# Mutating a minibinder against a DUF4279 domain-containing protein

The target is a DUF4279 domain-containing protein from Pseudomonadota.

Target sequence: MTCILRASGKHFDVDDFISKSSLITSSLWRKGEKRFPNSRTNETTNQASGIRIVASEADFSELSRQIEDVIAFLRQHLDAIKMLTAFHGVEGAVLDFGAELHPPGWASFTFPTELLALAGATGVSLCVSVYPSDPEDDTDVQAVGT

Starting binder sequence: GKSLFERLEEAVEEEDEEKVEEVLERADDRYGDNPDDTSDEGVFMRQILARMDRGLPPTDLEHIKAMVNSMRYLRRRRRQ

Folding the sequences together gives this model.
């Protein structure tokens, strides 16, 4: 589940929104509920409420596929997402893409104009979470062993 | 032995969602209210915990694994 639409707010009534929407939520959290629901000892509570909706299941090596899936998702659910972003108490909504980056190179990500138009029309921000890693070697060991 | 970061590495490698939640809970207990702790582990764990407040559940193994792998890479570079 790599591209997620998330929306949240301190005064967002998630149950009220869900009762009025056809969107399928993957998870939700409510202000005042335990942040770690299975803990007996940690009493930290959520400071806002929110929902998460899967927009793409493509993994972090497939950003282009995430973008294609998200375009289809936004087209299919246009009115419902507009309702979400305008809903009382929602402070913001974000499409969170994931991308791997393999140093020492750099990467460029191009977002198609259709994605930008759909995000603008629905009131959704775009976020890319970029994760640098080394897929081949665990370390920078330069020594030649024998 | 093992640090909380090492325990998190193992939990994500095993794809053990319950253990990931347990490790992050312990990280919150140790580092969540201690912003003066400037250790690498403390900074890293507080970054995960802050992202949870913006909708990353402790069971989202793909994002958590990606953050762990990035920190492992960065720590190896700094040791060089």
């Amino acid at each position: 589940m790599t591209c997620i639409l998330r929306a949240s707010g301190k005064h967002f009534d998630v149950d009220d929104f869900i009762s009025k929407s056809s969107l399928i939520t993957s998870s939700l959290w409510r202000k005042g509920e335990k942040r770690f629901p299975n803990s007996r000892t940690n009493e930290t509570t959520n400071q806002a409420s929110g929902i998460r909706i899967v927009a793409s299941e493509a993994d972090f090596s497939e950003l282009s596929r995430q973008i294609e899936d998200v375009i289809a998702f936004l087209r299919q659910h246009l009115d419902a997402i507009k309702m979400l972003t305008a809903f009382h108490g929602v402070e913001g909504a974000v499409l969170d893409f994931g991308a791997e980056l393999h140093p020492p190179g750099w990467a460029s990500f191009t977002f198609p104009t259709e994605l930008l138009a759909l995000a603008g029309a629905t009131g959704v921000s775009l976020c890319v979470s970029v994760y640098p890693s080394d897929p081949e070697d665990d370390t920078d060991v330069q020594a030649v062993g024998t | 032995g093992k640090s909380l970061f090492e325990r998190l590495e193992e939990a994500v490698e095993e794809e053990d969602e319950e253990k990931v939640e347990e490790v992050l809970e312990r990280a919150d207990d140790r580092y969540g209210d201690n912003p003066d702790d400037t250790s690498d582990e403390g900074v890293f764990m507080r970054q995960i915990l802050a992202r949870m407040d913006r909708g990353l559940p402790p069971t989202d193994l793909e994002h958590i694994k990606a953050m762990v792998n990035s920190m492992r890479y960065l720590r190896r570079r700094r040791r060089q």

All structures and binding effects here are model predictions, and experiments could show something different.

## R54->L/A66->F

For the binder in complex with the target, R54->L/A66->F is predicted to be roughly affinity-neutral. In binder helix 3, R54 hydrogen-bonds through its backbone to target R6, whereas leucine packs against that residue. In helix 4, phenylalanine keeps alanine's contacts with target F60 and Y131 and also reaches E100. The larger ring fits without evident benefit, and the starting sequence remains the working design.

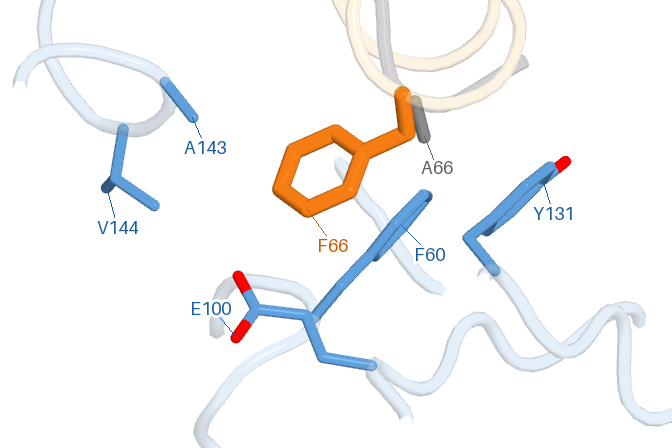
A66->F near target F60, E100 and Y131, with the old side chain gray, the new one orange and target residues blue. The close-ups each come from a single predicted structure, whose polar contacts are dashed; only those that persist from model to model count as bonds in the text.

## E62->S

Predicted binding improves after E62->S. The helix 4 glutamate only grazes target M1, T2 and F60, while serine packs against M1. Farther along the helix, binder N69 and R72 gain contacts with target D137, the latter a salt bridge. A small, uncharged side chain may let this helix settle more comfortably. S62 enters the working design.

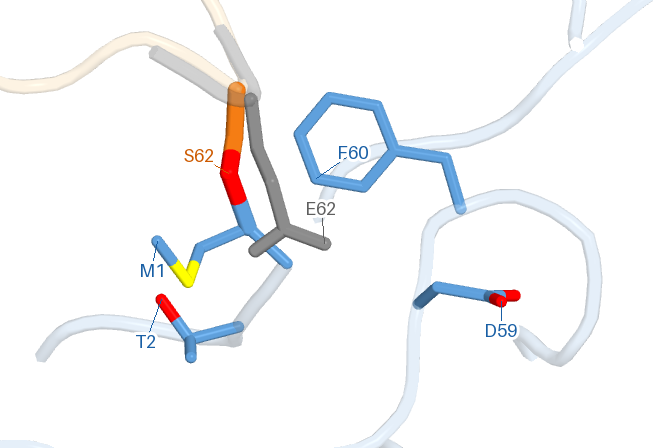
E62->S beside target M1, T2, D59 and F60.

## M52->L/R54->D

Following M52->L/R54->D, modelled binding is essentially unaltered. In helix 3, leucine packs against target R35 and F36 just as methionine does. Aspartate keeps the backbone hydrogen bond to target R6 and removes a positive charge beside it, but binder R51 now lies close to R6, perhaps offsetting that relief. Neither mutation is kept.

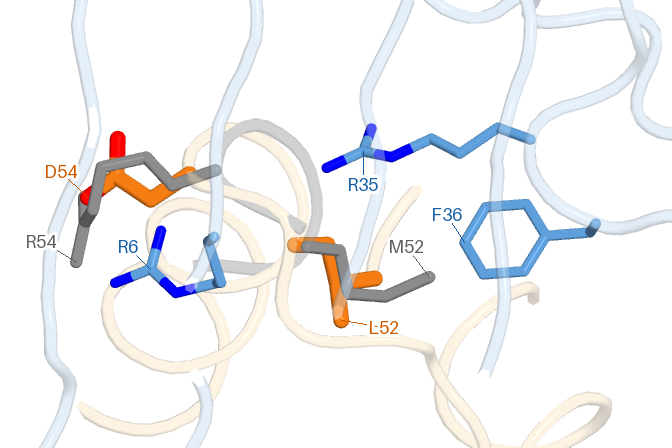
M52->L/R54->D with target R6, R35 and F36.

## D60->T/N69->G

One would expect D60->T/N69->G to bind more weakly than the working design. Binder D60, in a loop, forms a salt bridge with target R52 that neutral threonine cannot replace. Glycine gives up N69's packing on target D137 and hydrogen bond to D138, and may also loosen helix 4. Either mutation could be responsible, and both are dropped.

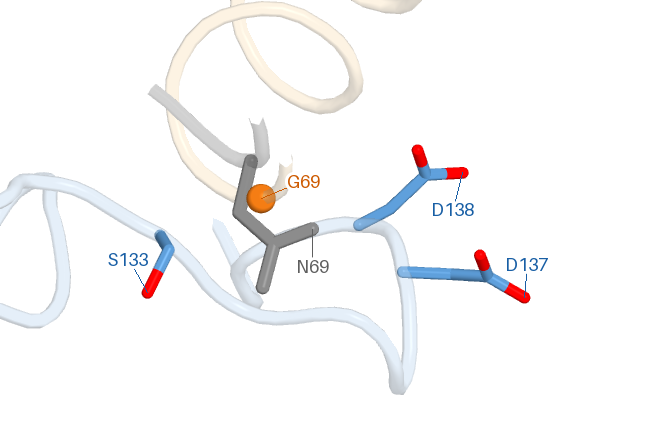
N69->G near target S133, D137 and D138.

## E25->A/R54->D

The predicted binding call for E25->A/R54->D is a gain. In helix 2, E25 packs against target F36, S39 and N42 and hydrogen-bonds to S39 and T41. Alanine keeps the F36 contact and makes a backbone hydrogen bond to N42, against which binder D29 now packs. A short side chain may let the helix nestle into this target loop.

D54 again removes a like charge beside target R6. It brought no gain alongside L52, which hints that A25 matters more, though neither is isolated. Both are carried forward.

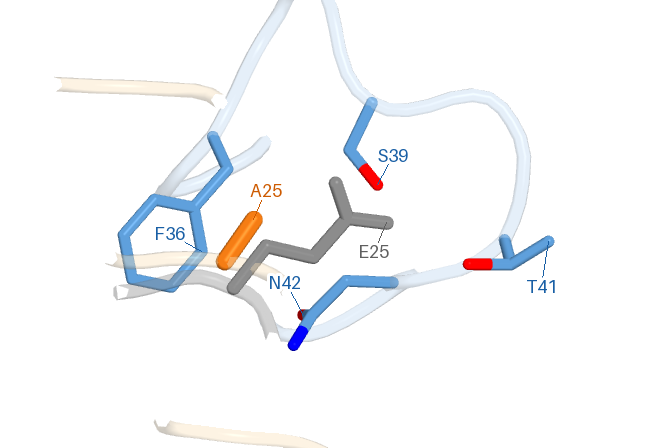
E25->A beside target F36, S39, T41 and N42.

## A25->E/S62->E/R78->K

In complex with the target, A25->E/S62->E/R78->K is predicted to reduce affinity. E25 recovers its hydrogen bond to target S39, and E62 makes one to the M1 backbone. However, binder D29 stops packing on target N42, and binder H63 loses its hydrogen bonds to target T2 and Y131. Position 78 has no lasting contact either way. The long glutamates may be displacing their neighbours, and the working design stands.

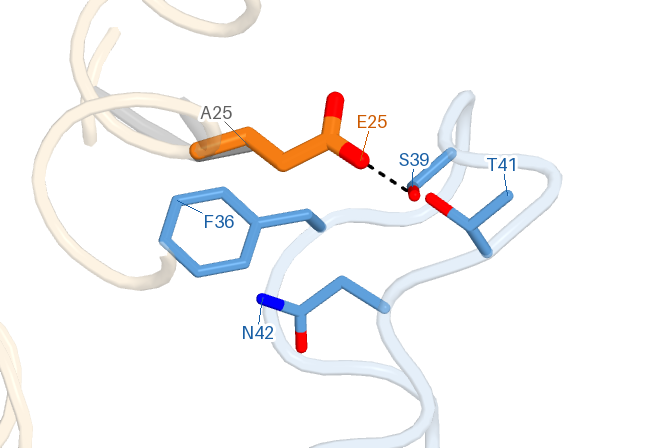
A25->E beside target F36, S39, T41 and N42.

## H63->Q/A66->M/R72->E

Predicted binding after H63->Q/A66->M/R72->E is about the same. All three lie in helix 4. H63 packs on target F60 and Y131 and hydrogen-bonds to T2 and Y131, whereas glutamine only skims the surface. Methionine keeps alanine's contacts and adds target E100, and glutamate loses R72's faint contact with target D137. The added packing might compensate for the histidine, but that is untested. None is retained.

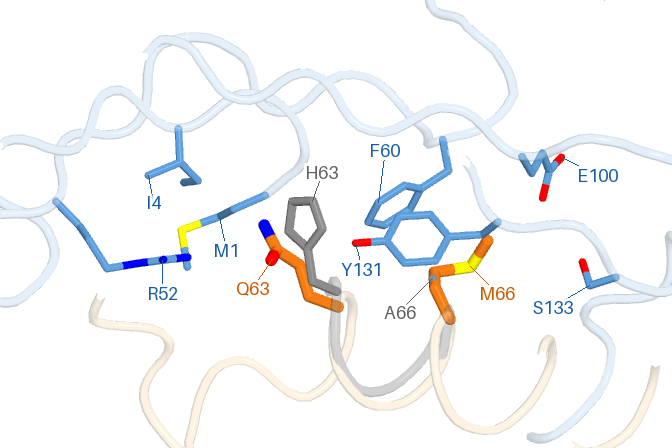
H63->Q/A66->M with target residues including R52, F60, E100 and Y131.

## L56->F/R72->K

Following L56->F/R72->K, computed binding is enhanced. Loop residue L56 only brushes target R52, as R72 does target D137, and neither replacement makes a lasting contact. Elsewhere, binder L24 gains packing on target F36 while binder E21 loses it on P37. The contacts at the mutated sites do not explain the gain, which may come through the binder's own shape. Both mutations join the working design.

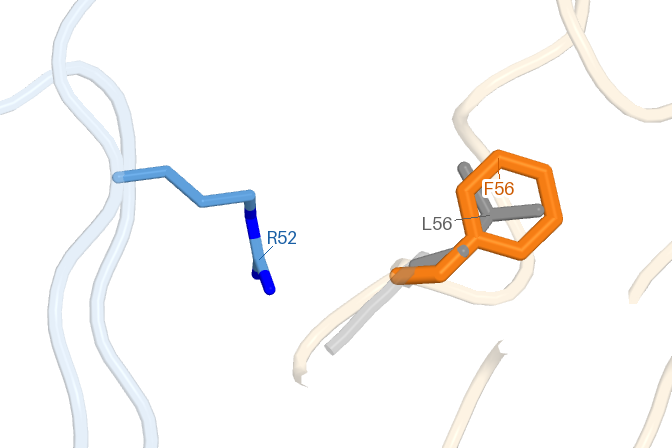
L56->F near target R52.

## N69->K/Y73->L

One would expect N69->K/Y73->L to bind about as tightly as the working design. Lysine comes near target D137 and D138, but like asparagine it makes only glancing contacts. One turn along helix 4, leucine preserves tyrosine's packing on target P103, P132 and S133, losing D134. A nonpolar side chain seems sufficient against these prolines. The pair is not adopted.

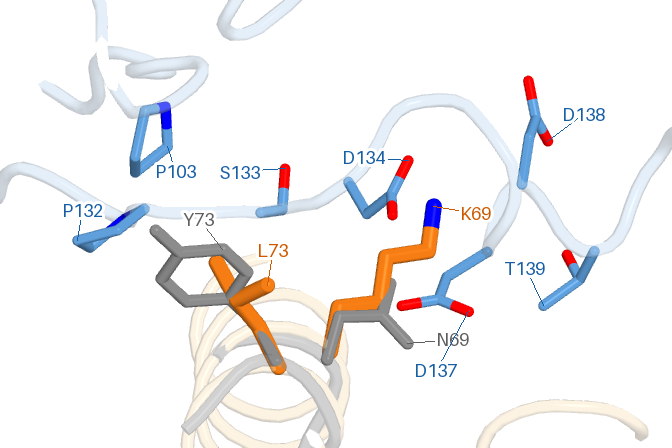
N69->K/Y73->L with target P103, P132, S133, D134, D137 and D138.

## A25->E/F56->L/S62->E

The predicted call for A25->E/F56->L/S62->E is a large loss. The glutamates again form hydrogen bonds, E25 to target S39 and T41 and E62 to the target M1 backbone, while L56 skims target R52. Meanwhile binder L24 leaves target F36, and binder D28 and D29 lose contacts with target T44 and N42, although D28 gains a salt bridge to R35. The new polar contacts apparently cannot repay a poorer fit of helix 2. The mutant is discarded.

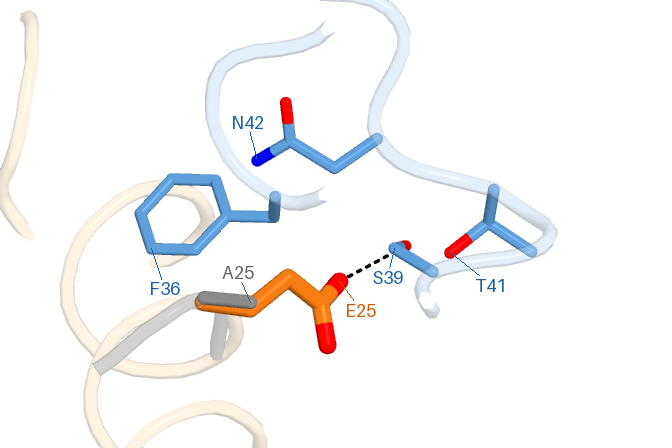
A25->E with target F36, S39, T41 and N42.

## R51->K/Y73->L

For the complex, R51->K/Y73->L is modelled as roughly affinity-neutral. From helix 3, R51 forms a salt bridge with target D96 and hydrogen bonds to S129 and Y131. Lysine keeps the D96 and S129 interactions and loses only Y131, so the charge seems to do most of the work here. L73 again gives up target D134. The working design is unchanged.

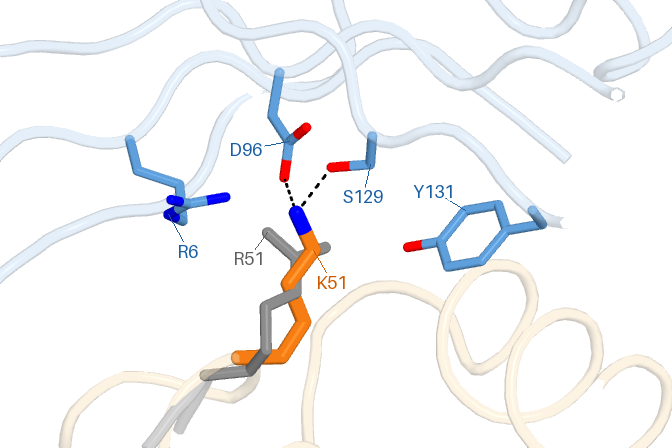
R51->K among target R6, D96, S129 and Y131.

## D54->R/P57->S/R75->L

Predicted binding improves after D54->R/P57->S/R75->L. D54 has no lasting contact at this point, and the restored arginine only grazes target R6 and W29. Serine packs against target R52, which proline merely brushed, while position 75 in helix 4 makes no steady contact. Binder D60 gains a salt bridge to target R6, and binder E21 regains target P37. Removing proline may let the loop adjust, although the mutations cannot be separated. All three are carried forward.

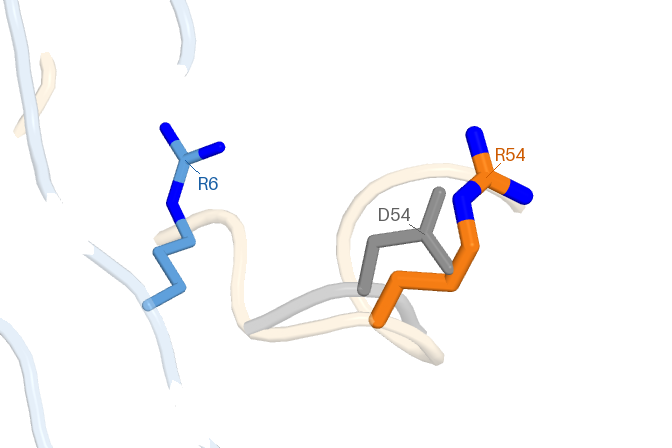
D54->R near target R6.

## R51->K/Y73->L with R54, S57 and L75 in place

Following R51->K/Y73->L in the updated working design, predicted binding is reduced. This time lysine holds only target S129, losing both the D96 salt bridge and the Y131 hydrogen bond, and binder D60 loses its bridge to target R6. L73 packs on target P103, P132 and S133 as before. The shorter lysine seems less dependable at reaching D96, so the same pair can behave differently in a new background. It is set aside.

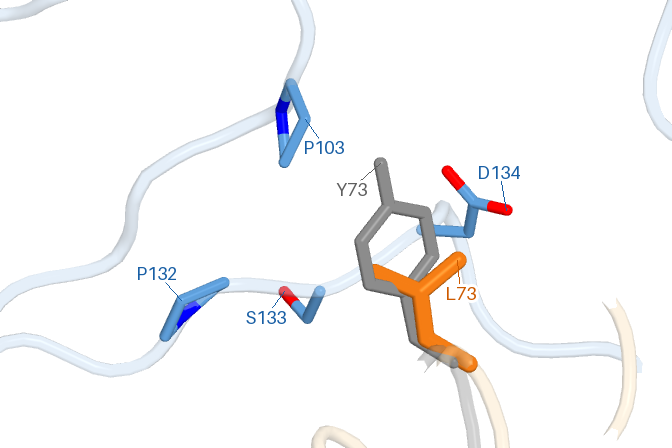
Y73->L against target P103, P132, S133 and D134.

## V20->I/D53->P/T59->D

One would expect V20->I/D53->P/T59->D to bind more weakly. Position 20 has no lasting contact with either side chain. In helix 3, proline trades D53's salt bridge to target R35 for packing on W29. In the loop, D59 adds hydrogen bonds to target S26 and S27 where threonine had no steady partner. Binder E21, L24 and M52 each lose packing on the target's R35–P37 stretch, suggesting a disturbed fit there. None is kept.

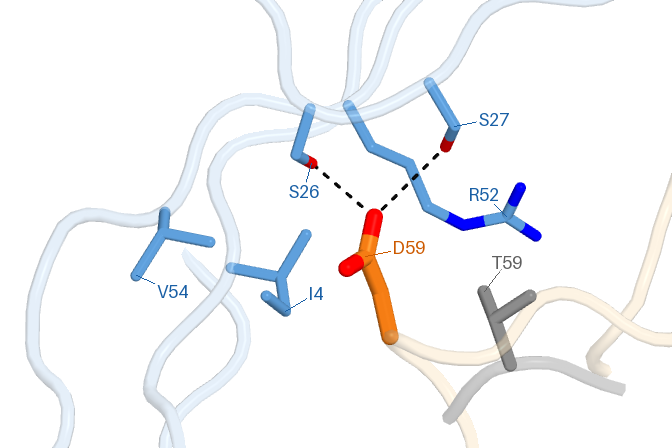
T59->D near target S26, S27 and R52.

## D53->P/T59->D

The predicted call for D53->P/T59->D is a large loss. P53 again swaps the target R35 salt bridge for W29, and D59 hydrogen-bonds to target S26. Binder L24 loses target F36, and binder M52 loses its packing on both R35 and F36. Proline removes a charge and may distort helix 3, though D59 could share the blame. The contacts do not clearly explain why the version with I20 suffers less. The working design stands.

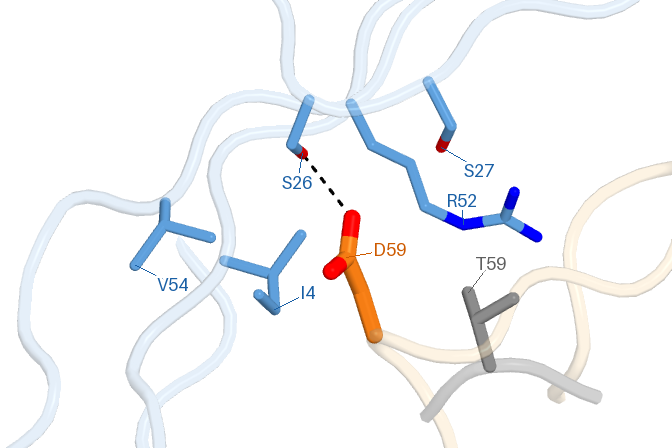
T59->D with target I4, S26, S27, R52 and V54.

## Y73->L

In the complex, Y73->L alone is predicted to be about affinity-neutral. Tyrosine packs on target P103, S133 and D134, and leucine on P103, P132 and S133. The aromatic ring and hydroxyl appear dispensable, which points to K51 as the likely cause of the R51->K/Y73->L loss in this background. Y73 stays.

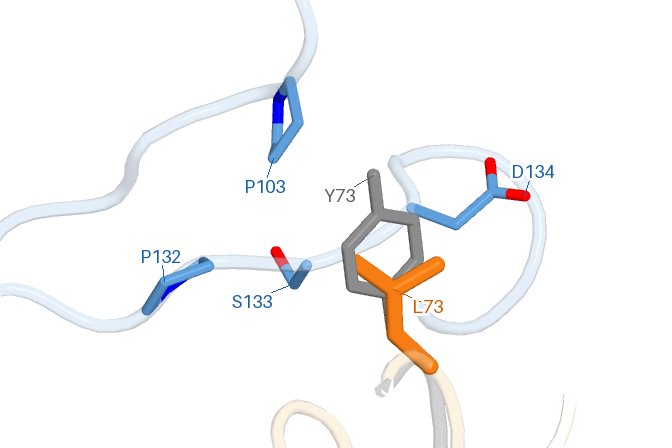
Y73->L beside target P103, P132, S133 and D134.

## R51->K/D53->P/N69->K

Predicted binding falls after R51->K/D53->P/N69->K. K51 keeps its salt bridge to target D96 here but loses Y131, and K69 packs on target S133, which asparagine only skimmed. P53 gives up the salt bridge to target R35, and binder M52 again loses its packing on R35 and F36. That recurring pattern casts suspicion on the proline, although it is never tested alone. The mutant is dropped.

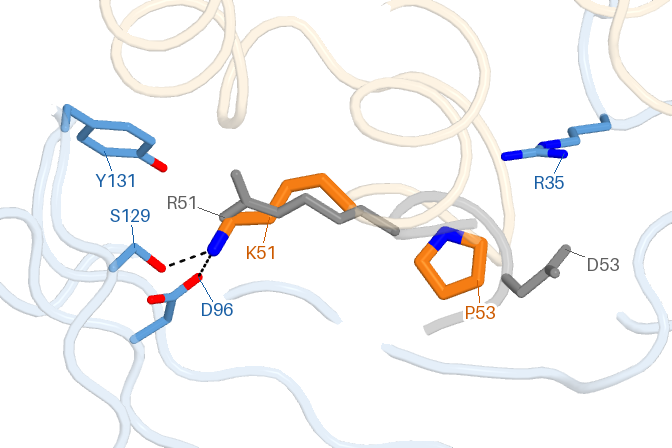
R51->K/D53->P with target R35, D96, S129 and Y131.

## G55->P/R77->F

Following G55->P/R77->F, modelled binding is reduced. Proline keeps the loop glycine's backbone hydrogen bond to target R52 and adds packing on W29, R35 and N46. Position 77 in helix 4 has no lasting contact before or after. Yet binder L24 and M52 lose their packing on target F36, and M52 on R35 too. A rigid residue just after helix 3 may shift the binder away from that patch. Neither mutation is kept.

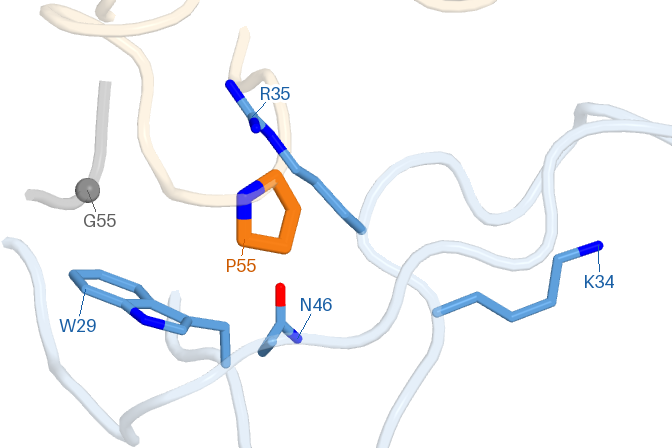
G55->P near target W29, K34, R35 and N46, with the old binder laid onto the new pose.

## A25->E/F56->L/S57->P

One would expect A25->E/F56->L/S57->P to bind far more weakly. E25 regains its hydrogen bond to target S39, but binder E21, D28 and D29 lose contacts with target N38, T44 and N42, respectively. In the loop, L56 still only brushes target R52, and P57 packs on it as serine does. Helix 2 again seems to fit less well with glutamate at 25, though the loop mutations may contribute. The working design is retained.

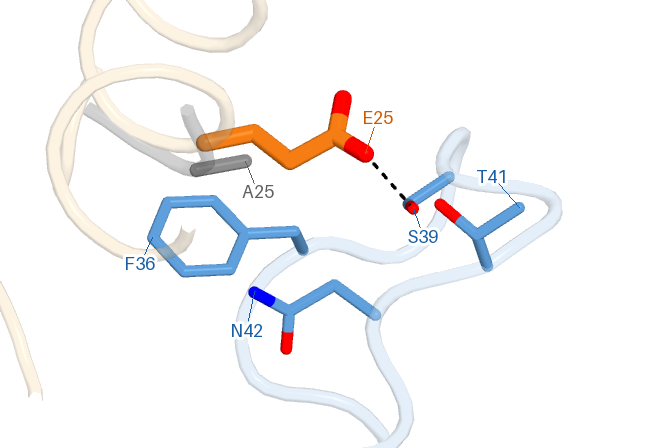
A25->E among target F36, S39, T41 and N42.

## What this target wants from a binder

The best design overall carries E25->A/L56->F/P57->S/E62->S/R72->K/R75->L, with position 54 back at its original arginine. It is predicted to bind much better than the starting binder, with a confidently modelled interface.

Final binder sequence: GKSLFERLEEAVEEEDEEKVEEVLARADDRYGDNPDDTSDEGVFMRQILARMDRGFSPTDLSHIKAMVNSMKYLLRRRRQ

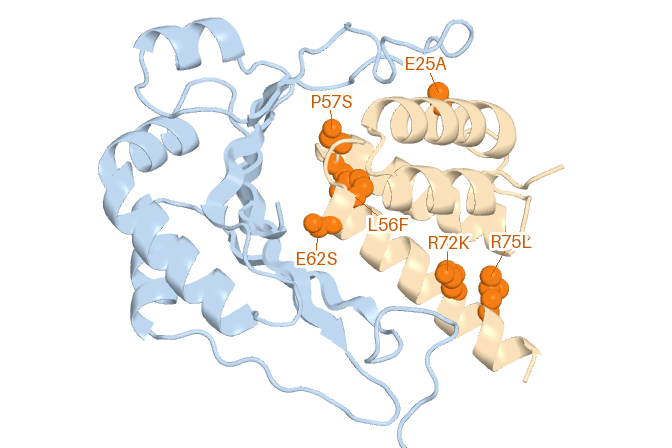
The final complex, with the target pale blue, the binder pale orange and side chains that differ from the start as orange spheres.

At the target's R35–T44 loop, the predictions favor close packing around F36, supplied by binder L24, A25 and M52, with leucine apparently tolerated at 52. Polar binder residues E21, D28 and D29 surround this patch with hydrogen bonds, and D53 pairs with target R35. Position 25 appears best kept small, since every mutant restoring its glutamate fares worse, though always with other mutations.

On the target's strands, the predictions favor arginine at binder position 51 to reach D96, S129 and Y131, and an acid at 60 to pair with target R6 or R52. In the binder loop, G55, F56 and S57 belong to the best combination, although the role of F56 is unexplained.

Along helix 4, the predictions favor serine over glutamate at 62, the only gain traced to a single mutation. Binder H63, A66 and M67 cover the target's F60 and Y131 patch, S70 hydrogen-bonds to the target P132 backbone, and R76 pairs with target D134. Larger residues at 66 bring no evident gain, and either tyrosine or leucine serves at 73.

The predictions argue against glutamate at 25 or 62 and, less directly, against proline at 53 or 55, lysine at 51, and stripping the polar side chains from 60 and 69 together. Above all, they favor preserving the fit around target F36 and N42 over adding a new contact that disturbs it.